# Mutating a minibinder against a Peptoniphilus CYTH domain-containing protein

The starting design is a 63-residue minibinder that sits against a CYTH domain-containing protein from Peptoniphilus, pairing its two strands with the target's strands and laying its two helices over nearby side chains.

Target sequence: MEREIELKILNLDLKELENKLIELGAQYLGEEHQENIRINSTGHKIYKKVGYLRIRVSQKDGKKINYLTFKENLSDINVRDNIEHTITFDDVEELKNIFKLLGYDKFYYGKNIGENISIKILKLI

Starting binder sequence: QSRREFELTLRQRGNVAIVAVVSPGPFSPELIERLRRLAREARGMSVEEVARAIMRILREAAQ

Modelled complex:
Amino acid sequence: MEREIELKILNLDLKELENKLIELGAQYLGEEHQENIRINSTGHKIYKKVGYLRIRVSQKDGKKINYLTFKENLSDINVRDNIEHTITFDDVEELKNIFKLLGYDKFYYGKNIGENISIKILKLI
Amino acid sequence: QSRREFELTLRQRGNVAIVAVVSPGPFSPELIERLRRLAREARGMSVEEVARAIMRILREAAQ
């Protein structure tokens, strides 16, 4: 189970940061491209306070892996806490068909919601 | 069984740089607070200062 903290920094030159981190000893591991699809329903809506359901198509080093995630939001006013339930799977279109038949037929594509992204990955020891 | 490896993912969203710190184990409250403080203070820092702060925080946490 991986844990993640995000830092959001305005007007920082990200390429320069990458270069400085490598100079300071971080190992460049490659670039990942992600296509994200959030899934919801009209009749059985998943509210943001409960969490969200997502398909992620990840491409790294010429390898494509699809992830299905439900991210539970356990956060309250005093604590940010999320639990991710993730599996891999092979067929994006068939999984979408399965969800559609279950009434989860609202698909929000990452290019339309700003979540198709390229990510630089570095390792520190 | 030391969990002393951290991964960083770097991505850009408009004028916002998003730096994610990823580890297979839980983050201590001290580490979380140090990283949050850095994010708040980074506006007044050069890129080199931010990079050095990230490396120092994570290397100390890996000990």
């Amino acid at each position: 189970m991986e844990r993640e903290i995000e830092l959001k920094i305005l007007n920082l030159d990200l390429k320069e940061l990458e270069n400085k981190l490598i100079e300071l000893g971080a190992q460049y591991l490659g670039e990942e491209h992600q296509e994200n699809i959030r899934i919801n329903s009209t009749g059985h809506k998943i509210y943001k306070k409960v969490g969200y359901l997502r398909i992620r198509v990840s491409q790294k080093d010429g390898k494509k892996i699809n992830y299905l995630t439900f991210k539970e939001n356990l956060s309250d006013i005093n604590v940010r806490d999320n639990i991710e339930h993730t599996i891999t799977f092979d067929d994006v279109e068939e999984l979408k068909n399965i969800f559609k038949l279950l009434g989860y037929d609202k698909f929000y594509y990452g290019k339309n919601i700003g979540e198709n992204i390229s990510i630089k990955i570095l390792k520190l020891i | 069984q030391s969990r002393r490896e951290f991964e960083l993912t770097l991505r850009q969203r408009g004028n916002v740089a998003i730096v994610a710190v990823v580890s297979p184990g839980p983050f201590s409250p001290e580490l979380i607070e140090r990283l949050r403080r850095l994010a708040r203070e980074a506006r007044g820092m050069s890129v080199e200062e931010v990079a050095r702060a990230i490396m120092r925080i994570l290397r100390e946490a890996a000990q």

Every structure and outcome here is a model's prediction, untested by experiment.

The binder's first strand forms backbone hydrogen bonds with target K120, L122 and L124, and its second with target R3, I5, L7 and I9. Its first helix covers target I5 and L7, while its second meets the target helix bearing L17, K20, L21 and L24. Each step is compared with the running best, initially this design.

## Step 1: N15D

Binder N15, in the loop between the strands, makes a backbone hydrogen bond to target N11 and also bonds to its side chain. Is the binder weaker or stronger with N15D?

Prediction: Neither. Aspartate keeps only the backbone bond, suggesting that the other adds little. The mutation is not kept.

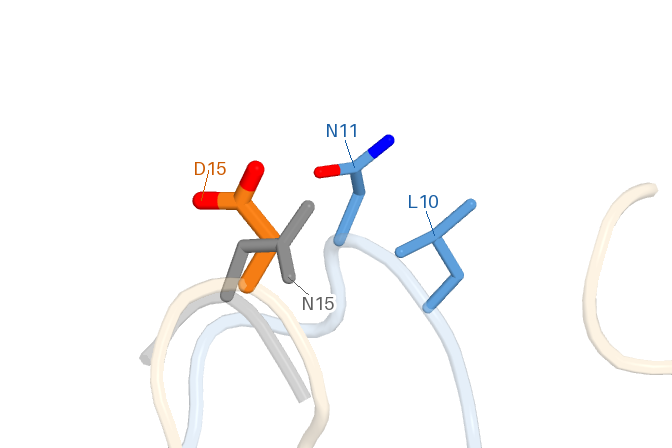
N15D beside target L10 and N11, with the old side chain in gray, the new in orange and target residues in blue. These views use one predicted model apiece and draw its polar contacts as dashes; the discussion ignores those that don't recur across predictions.

## Step 2: V16F

Binder V16, on the second strand, rests against target K8. Does binding rise after V16F?

Prediction: No, it stays flat. The ring reaches target I9 and L10 as well as K8, but the wider contact brings no evident benefit. Valine stays.

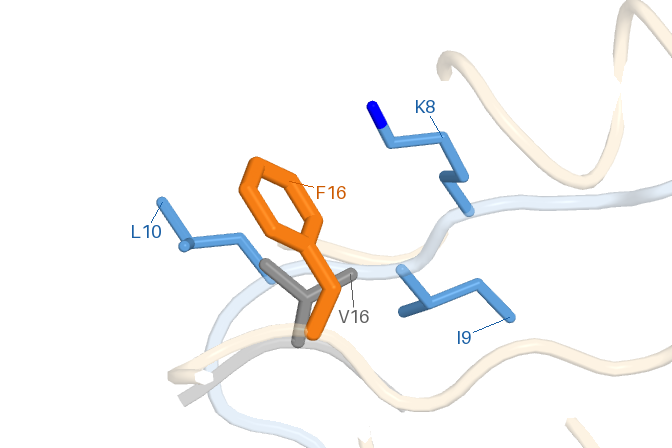
V16F with target K8, I9 and L10.

## Step 3: R43H

Binder R43, in a loop, only grazes target L10. Is R43H worth pursuing for binding?

Prediction: Not for binding, which is unchanged. Histidine makes no lasting target contact, so the position is probably peripheral. Arginine stays.

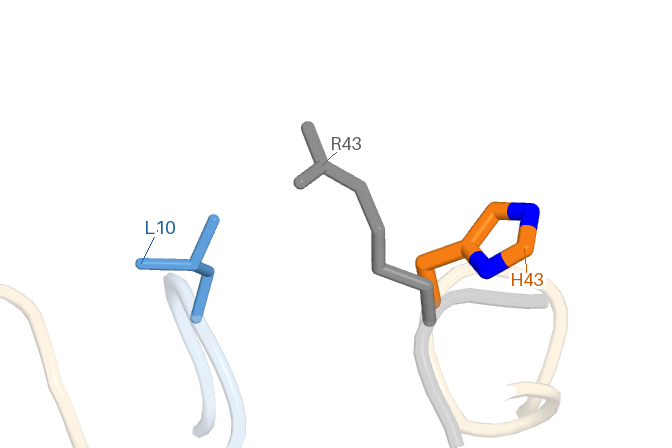
R43H with target L10.

## Step 4: V21S/V47P/E48D

Binder V21, on the second strand, pairs with the backbone of target I5. On the binder's second helix, V47 touches target L12, E16 and L17, and E48 forms a salt bridge with target K20. How does predicted affinity change with V21S/V47P/E48D?

Prediction: It holds steady. Serine loses the backbone bond, proline loses target L17, and aspartate touches target K20 without the bridge. The binder's first strand gains contact with target I121 and L17, which may compensate. The set is dropped.

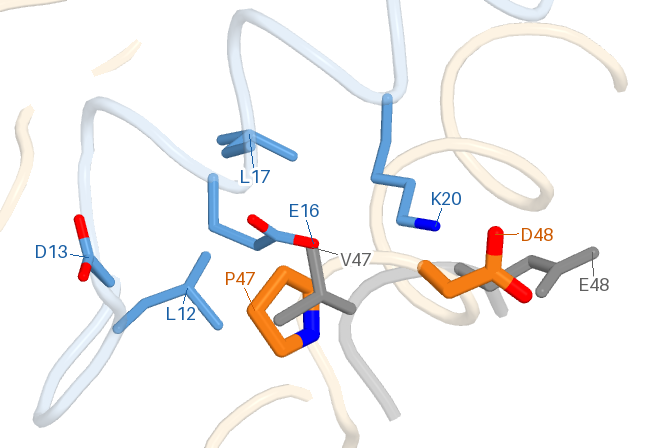
V47P and E48D with target L12, E16, L17 and K20.

## Step 5: V22M

Binder V22, on the second strand, lies against target E2 and E4. Is the V22M variant predicted to be the better binder?

Prediction: No, it is comparable. Methionine meets the same glutamates, which probably offer little to a longer hydrophobic chain. Valine stays.

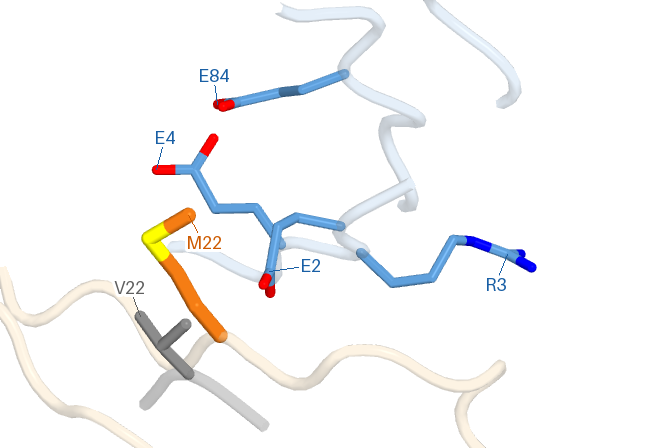
V22M with target E2, R3 and E4.

## Step 6: R11N

Binder R11, on the first strand, forms a salt bridge with target E6 and touches target I117 and I119. Could you say whether R11N favours binding?

Prediction: It is neutral. Asparagine gives up those contacts and merely brushes target L14, so they appear dispensable. The mutation is not kept.

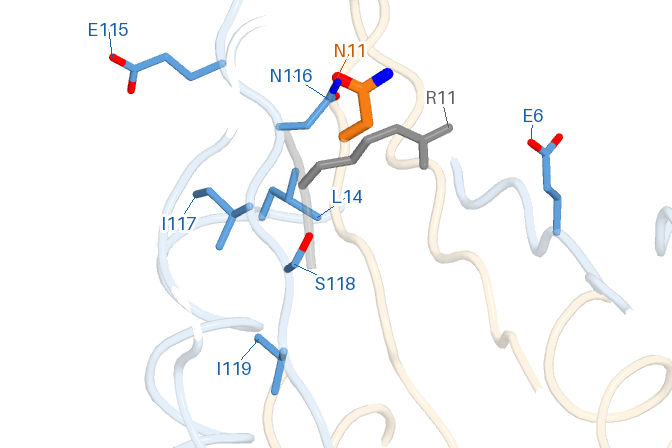
R11N with target E6, L14, I117 and I119.

## Step 7: A17P/P26K/M55L

Binder A17, on the second strand, bonds to the backbone of target I9 and touches target L12. Binder P26, in a loop, grazes target R3, and M55, on the second helix, meets target L21, L24 and L124. Is binding weaker or stronger with A17P/P26K/M55L?

Prediction: Neither. Proline keeps the bond and adds packing with target I9 and L14, while leucine retains methionine's partners. Lysine brings positive charge near target R3, and binder N15 loses its backbone bond, so gains and losses may cancel. None is kept.

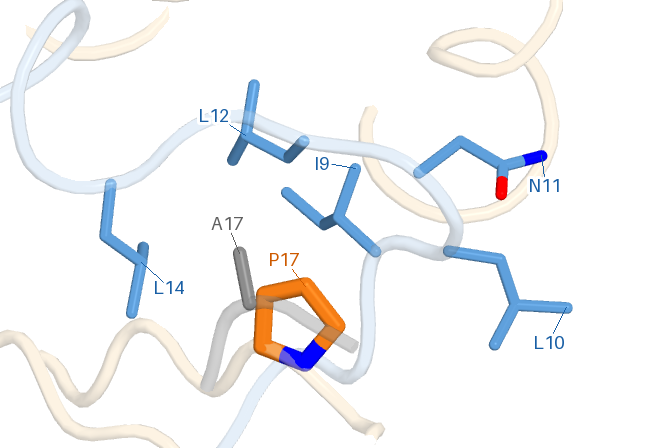
A17P with target I9, L12 and L14.

## Step 8: A17S/P26D/I32K

Binder A17 again starts beside target I9 and L12, and binder P26 near target R3. Binder I32, on the first helix, covers target I5. Does binding rise after A17S/P26D/I32K?

Prediction: No, it stays flat. Serine adds a hydrogen bond to the backbone of target L12, while aspartate and lysine form salt bridges with target R3 and D81, respectively. Such polar pairs may only repay the cost of displacing water. The set is dropped.

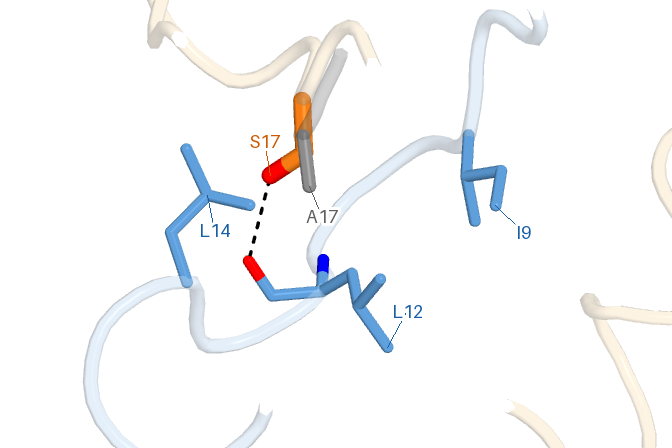
A17S with target I9, L12 and L14.

## Step 9: A51Q

Binder A51, on the second helix, sits against target K20 and L21. Is A51Q worth pursuing for binding?

Prediction: No, it binds worse. Glutamine also reaches target L24, but binder L10, L38 and R52 lose contact with target L21, L7 and L24, respectively. A larger, polar side chain probably disturbs the close fit between the helices. Alanine stays.

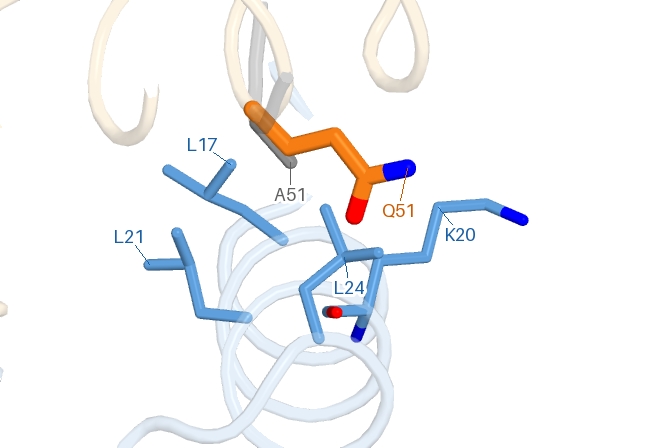
A51Q with target K20, L21 and L24.

## Step 10: F6Y/E7Y/R59M

On the binder's first strand, F6 pairs with the backbone of target L124, and E7 skims target L29 and I121 through K123. Binder R59, on the second helix, hydrogen-bonds to the backbone of target L24. What happens to predicted affinity with F6Y/E7Y/R59M?

Prediction: It holds steady. Binder Y6 adds packing with target L124, and binder Y7 with target L29 and K123, while methionine has no stable partner. The changes may be individually small or may offset one another. None is kept.

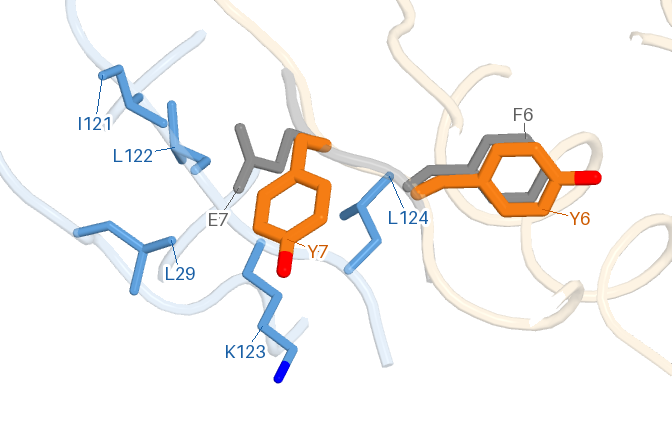
F6Y and E7Y with target L29, K123 and L124.

## Step 11: E5V

Binder E5, just before the first strand, lies against target K123 and forms a salt bridge with it. Is the E5V variant predicted to bind better?

Prediction: No, about equally. Valine keeps the contact without the charge, suggesting that this bridge contributes little. Glutamate stays.

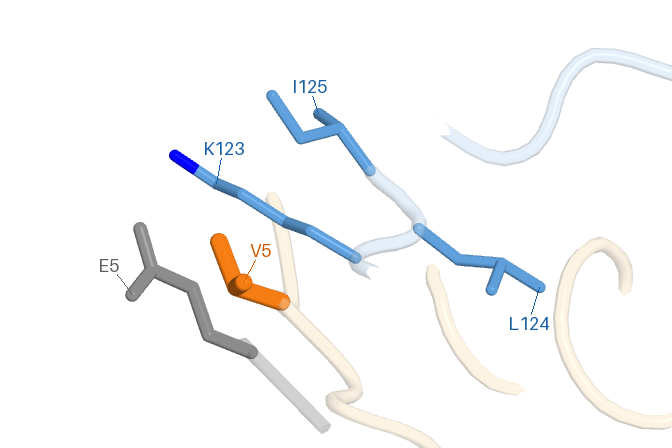
E5V with target K123, L124 and I125.

## Step 12: R36Q

Binder R36, on the first helix, has no persistent target contact in the running best. Would you call R36Q favourable for binding?

Prediction: Neither favourable nor harmful. Glutamine also finds no partner, which probably explains the result, although binder L38 slips away from target L7. Arginine stays.

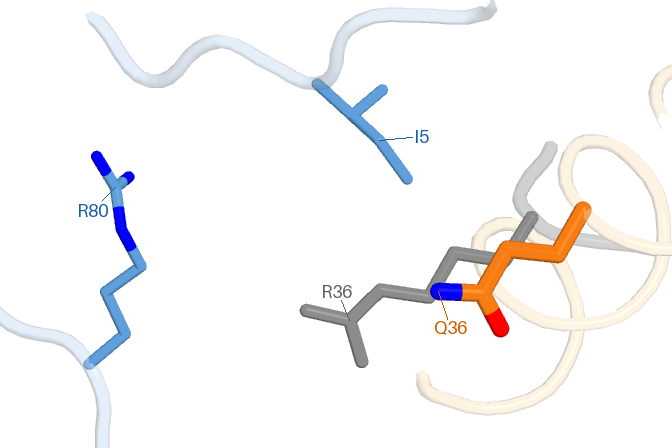
R36Q with target I5 and R80.

## Step 13: Q12R

Binder Q12, on the first strand, lightly contacts target L12 and L14. Is the binder weaker or stronger with Q12R?

Prediction: Neither. Arginine hydrogen-bonds to the backbone of target L12, but restraining so flexible a side chain may cost as much as the bond returns. The starting design remains the running best.

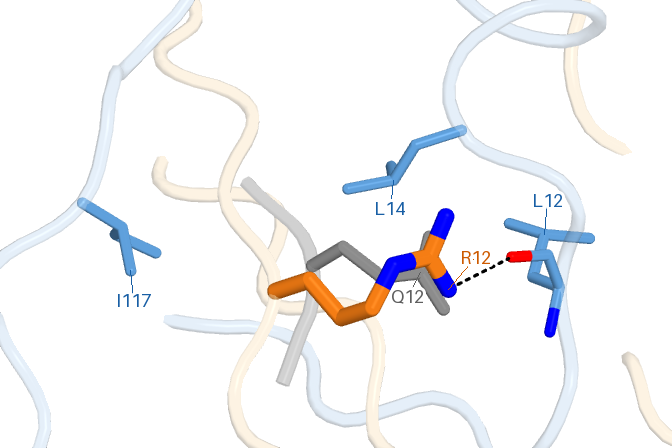
Q12R with target L12, L14 and I117.

## Step 14: I18Y/P26Q/V47Y

Binder I18, on the second strand, touches target E6. Binder P26 grazes target R3 from its loop, and binder V47 meets target L12, E16 and L17 from the second helix. Does binding rise after I18Y/P26Q/V47Y?

Prediction: Yes, it rises. Binder Y18 spans target E6 and K8, binder Y47 adds target K20 to valine's contacts, and glutamine still only grazes target R3. Tyrosine may suit these surfaces because its ring can lie along the carbon stems of charged side chains, though no mutation can be credited alone. All three enter the running best.

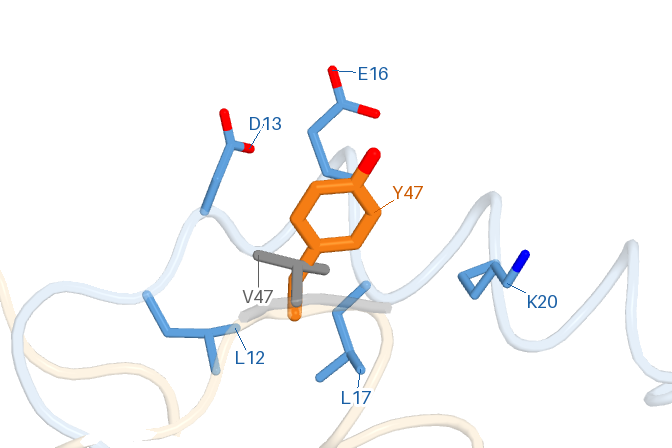
V47Y with target L12, E16, L17 and K20.

## Step 15: S23E

Binder S23, toward the end of the second strand, pairs with the backbone of target R3. Is S23E worth pursuing for binding?

Prediction: No, it binds far worse. Glutamate keeps the backbone bond and forms no salt bridge with target R3. The contacts do not explain so large a loss. Serine stays.

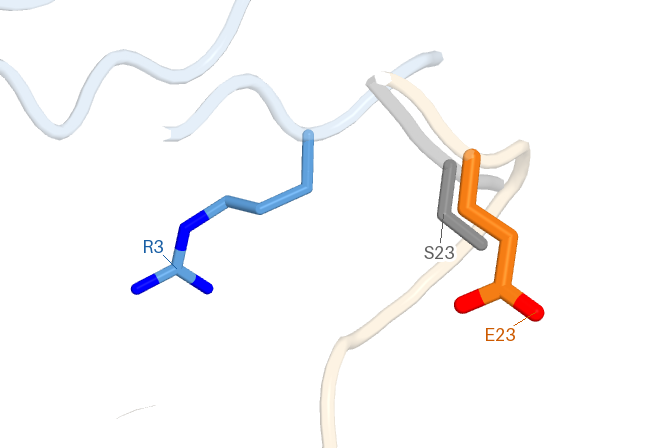
S23E with target R3.

## Step 16: E7V/I32Y/R36F

Binder E7 skims target L29, I121 and L122, and binder I32 covers target I5. In the running best, binder R36 now forms a salt bridge with target D76 and touches target N78 and V79. How does predicted affinity respond to E7V/I32Y/R36F?

Prediction: It falls sharply. Valine remains marginal, tyrosine keeps target I5 and hydrogen-bonds to target R3, and phenylalanine loses all of arginine's contacts. That loss is a plausible cause, since the neutral R36Q came when arginine had no partners, but the other mutations may contribute. The set is dropped.

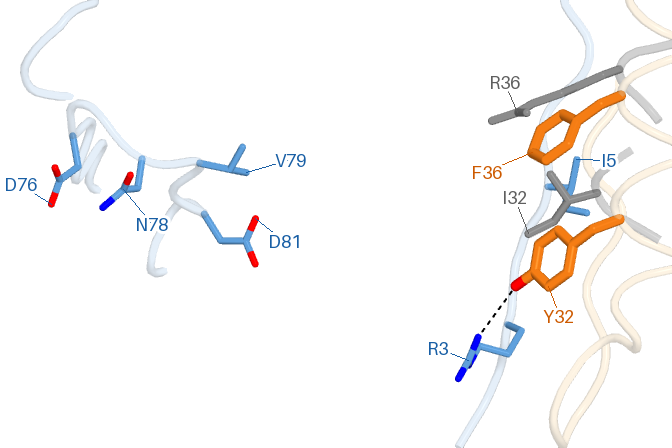
I32Y and R36F with target R3, I5, D76, N78 and V79.

## Step 17: L10I/N15H/L38Q

Binder L10, on the first strand, nestles among target L14, E18, L21 and L122 and bonds to the backbone of target K120. Binder N15 bonds to target N11, and binder L38, on the first helix, covers target L7. Is the L10I/N15H/L38Q variant predicted to be the better binder?

Prediction: No, it is far worse. Isoleucine trades packing with target L21 for K120, histidine keeps only the backbone bond, and glutamine still meets target L7. Binder V50 and I54 lose target L17 and L21, respectively. Since N15D shed the same bond harmlessly, disturbed hydrophobic packing seems the likelier cause. None is kept.

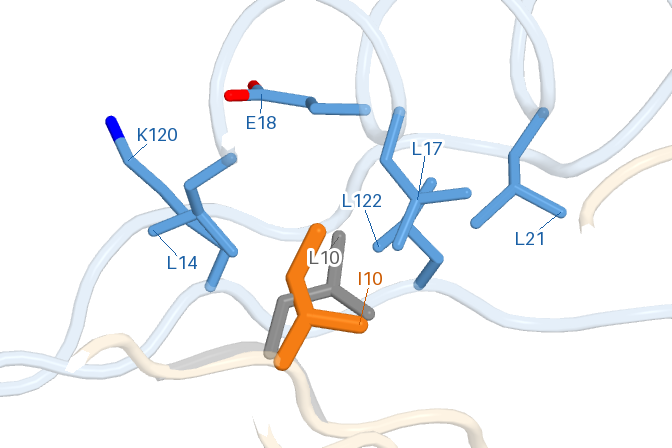
L10I with target L14, E18, L21, K120 and L122.

## Step 18: R59Q

Binder R59, late in the second helix, hydrogen-bonds to the backbone of target L24. Could you say whether R59Q favours binding?

Prediction: Yes, it is favourable. Glutamine loses the bond and only brushes target L24, while binder Y47 loses target L12, so the contacts do not explain the gain. Removing the charge may not suffice either, since R59M brought no gain alongside other mutations. R59Q joins the running best.

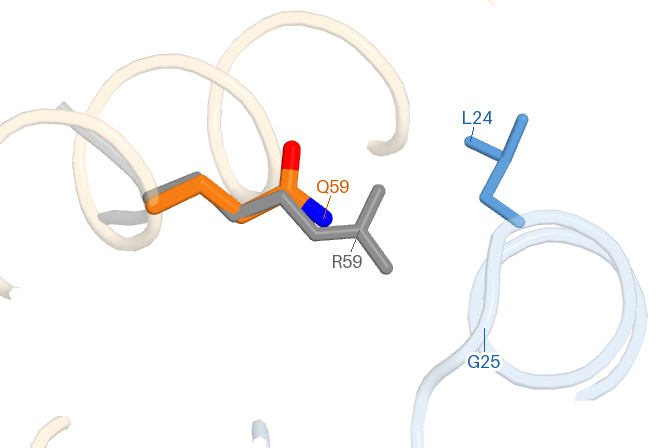
R59Q with target L24 and G25.

## What this target wants from a binder

The overall best design carries I18Y/P26Q/V47Y/R59Q and is predicted to bind far better than the start, with a confidently modelled interface.

Final binder sequence: QSRREFELTLRQRGNVAYVAVVSPGQFSPELIERLRRLAREARGMSYEEVARAIMRILQEAAQ

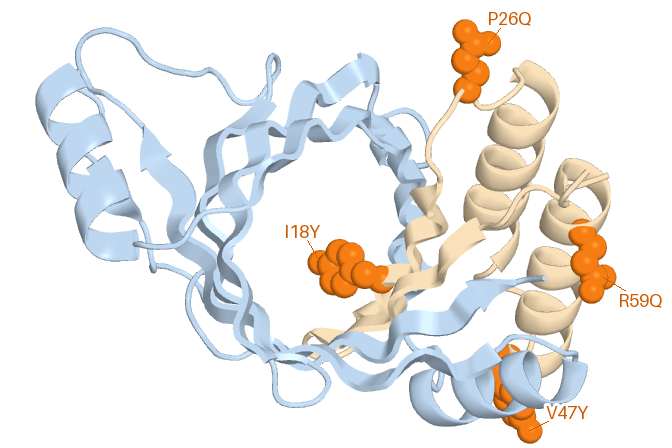
The final complex, with the target in pale blue, the binder in pale orange and the side chains of I18Y/P26Q/V47Y/R59Q as orange spheres.

The predictions favour backbone pairing along both binder strands, through F6, L8 and L10 and through A17, V19, V21 and S23, supported by hydrophobic side chains. Binder L8, L10, I54 and M55 gather around target L21, while binder F27, L35, L38 and A42 cover target I5, L7 and I9.

They also favour keeping binder positions 23 and 51 small, and placing glutamine at 59. Tyrosines at binder 18 and 47, facing the target's glutamates and lysines, are favoured as a group with Q26. Binder R36 appears worth keeping once it engages the target loop around N78.

The changes to avoid, as modelled, are A51Q, S23E and the combinations E7V/I32Y/R36F and L10I/N15H/L38Q. Extra salt bridges and hydrogen bonds bring no predicted gain in the variants tried, so preserving the strand pairing and close hydrophobic fit appears the better priority.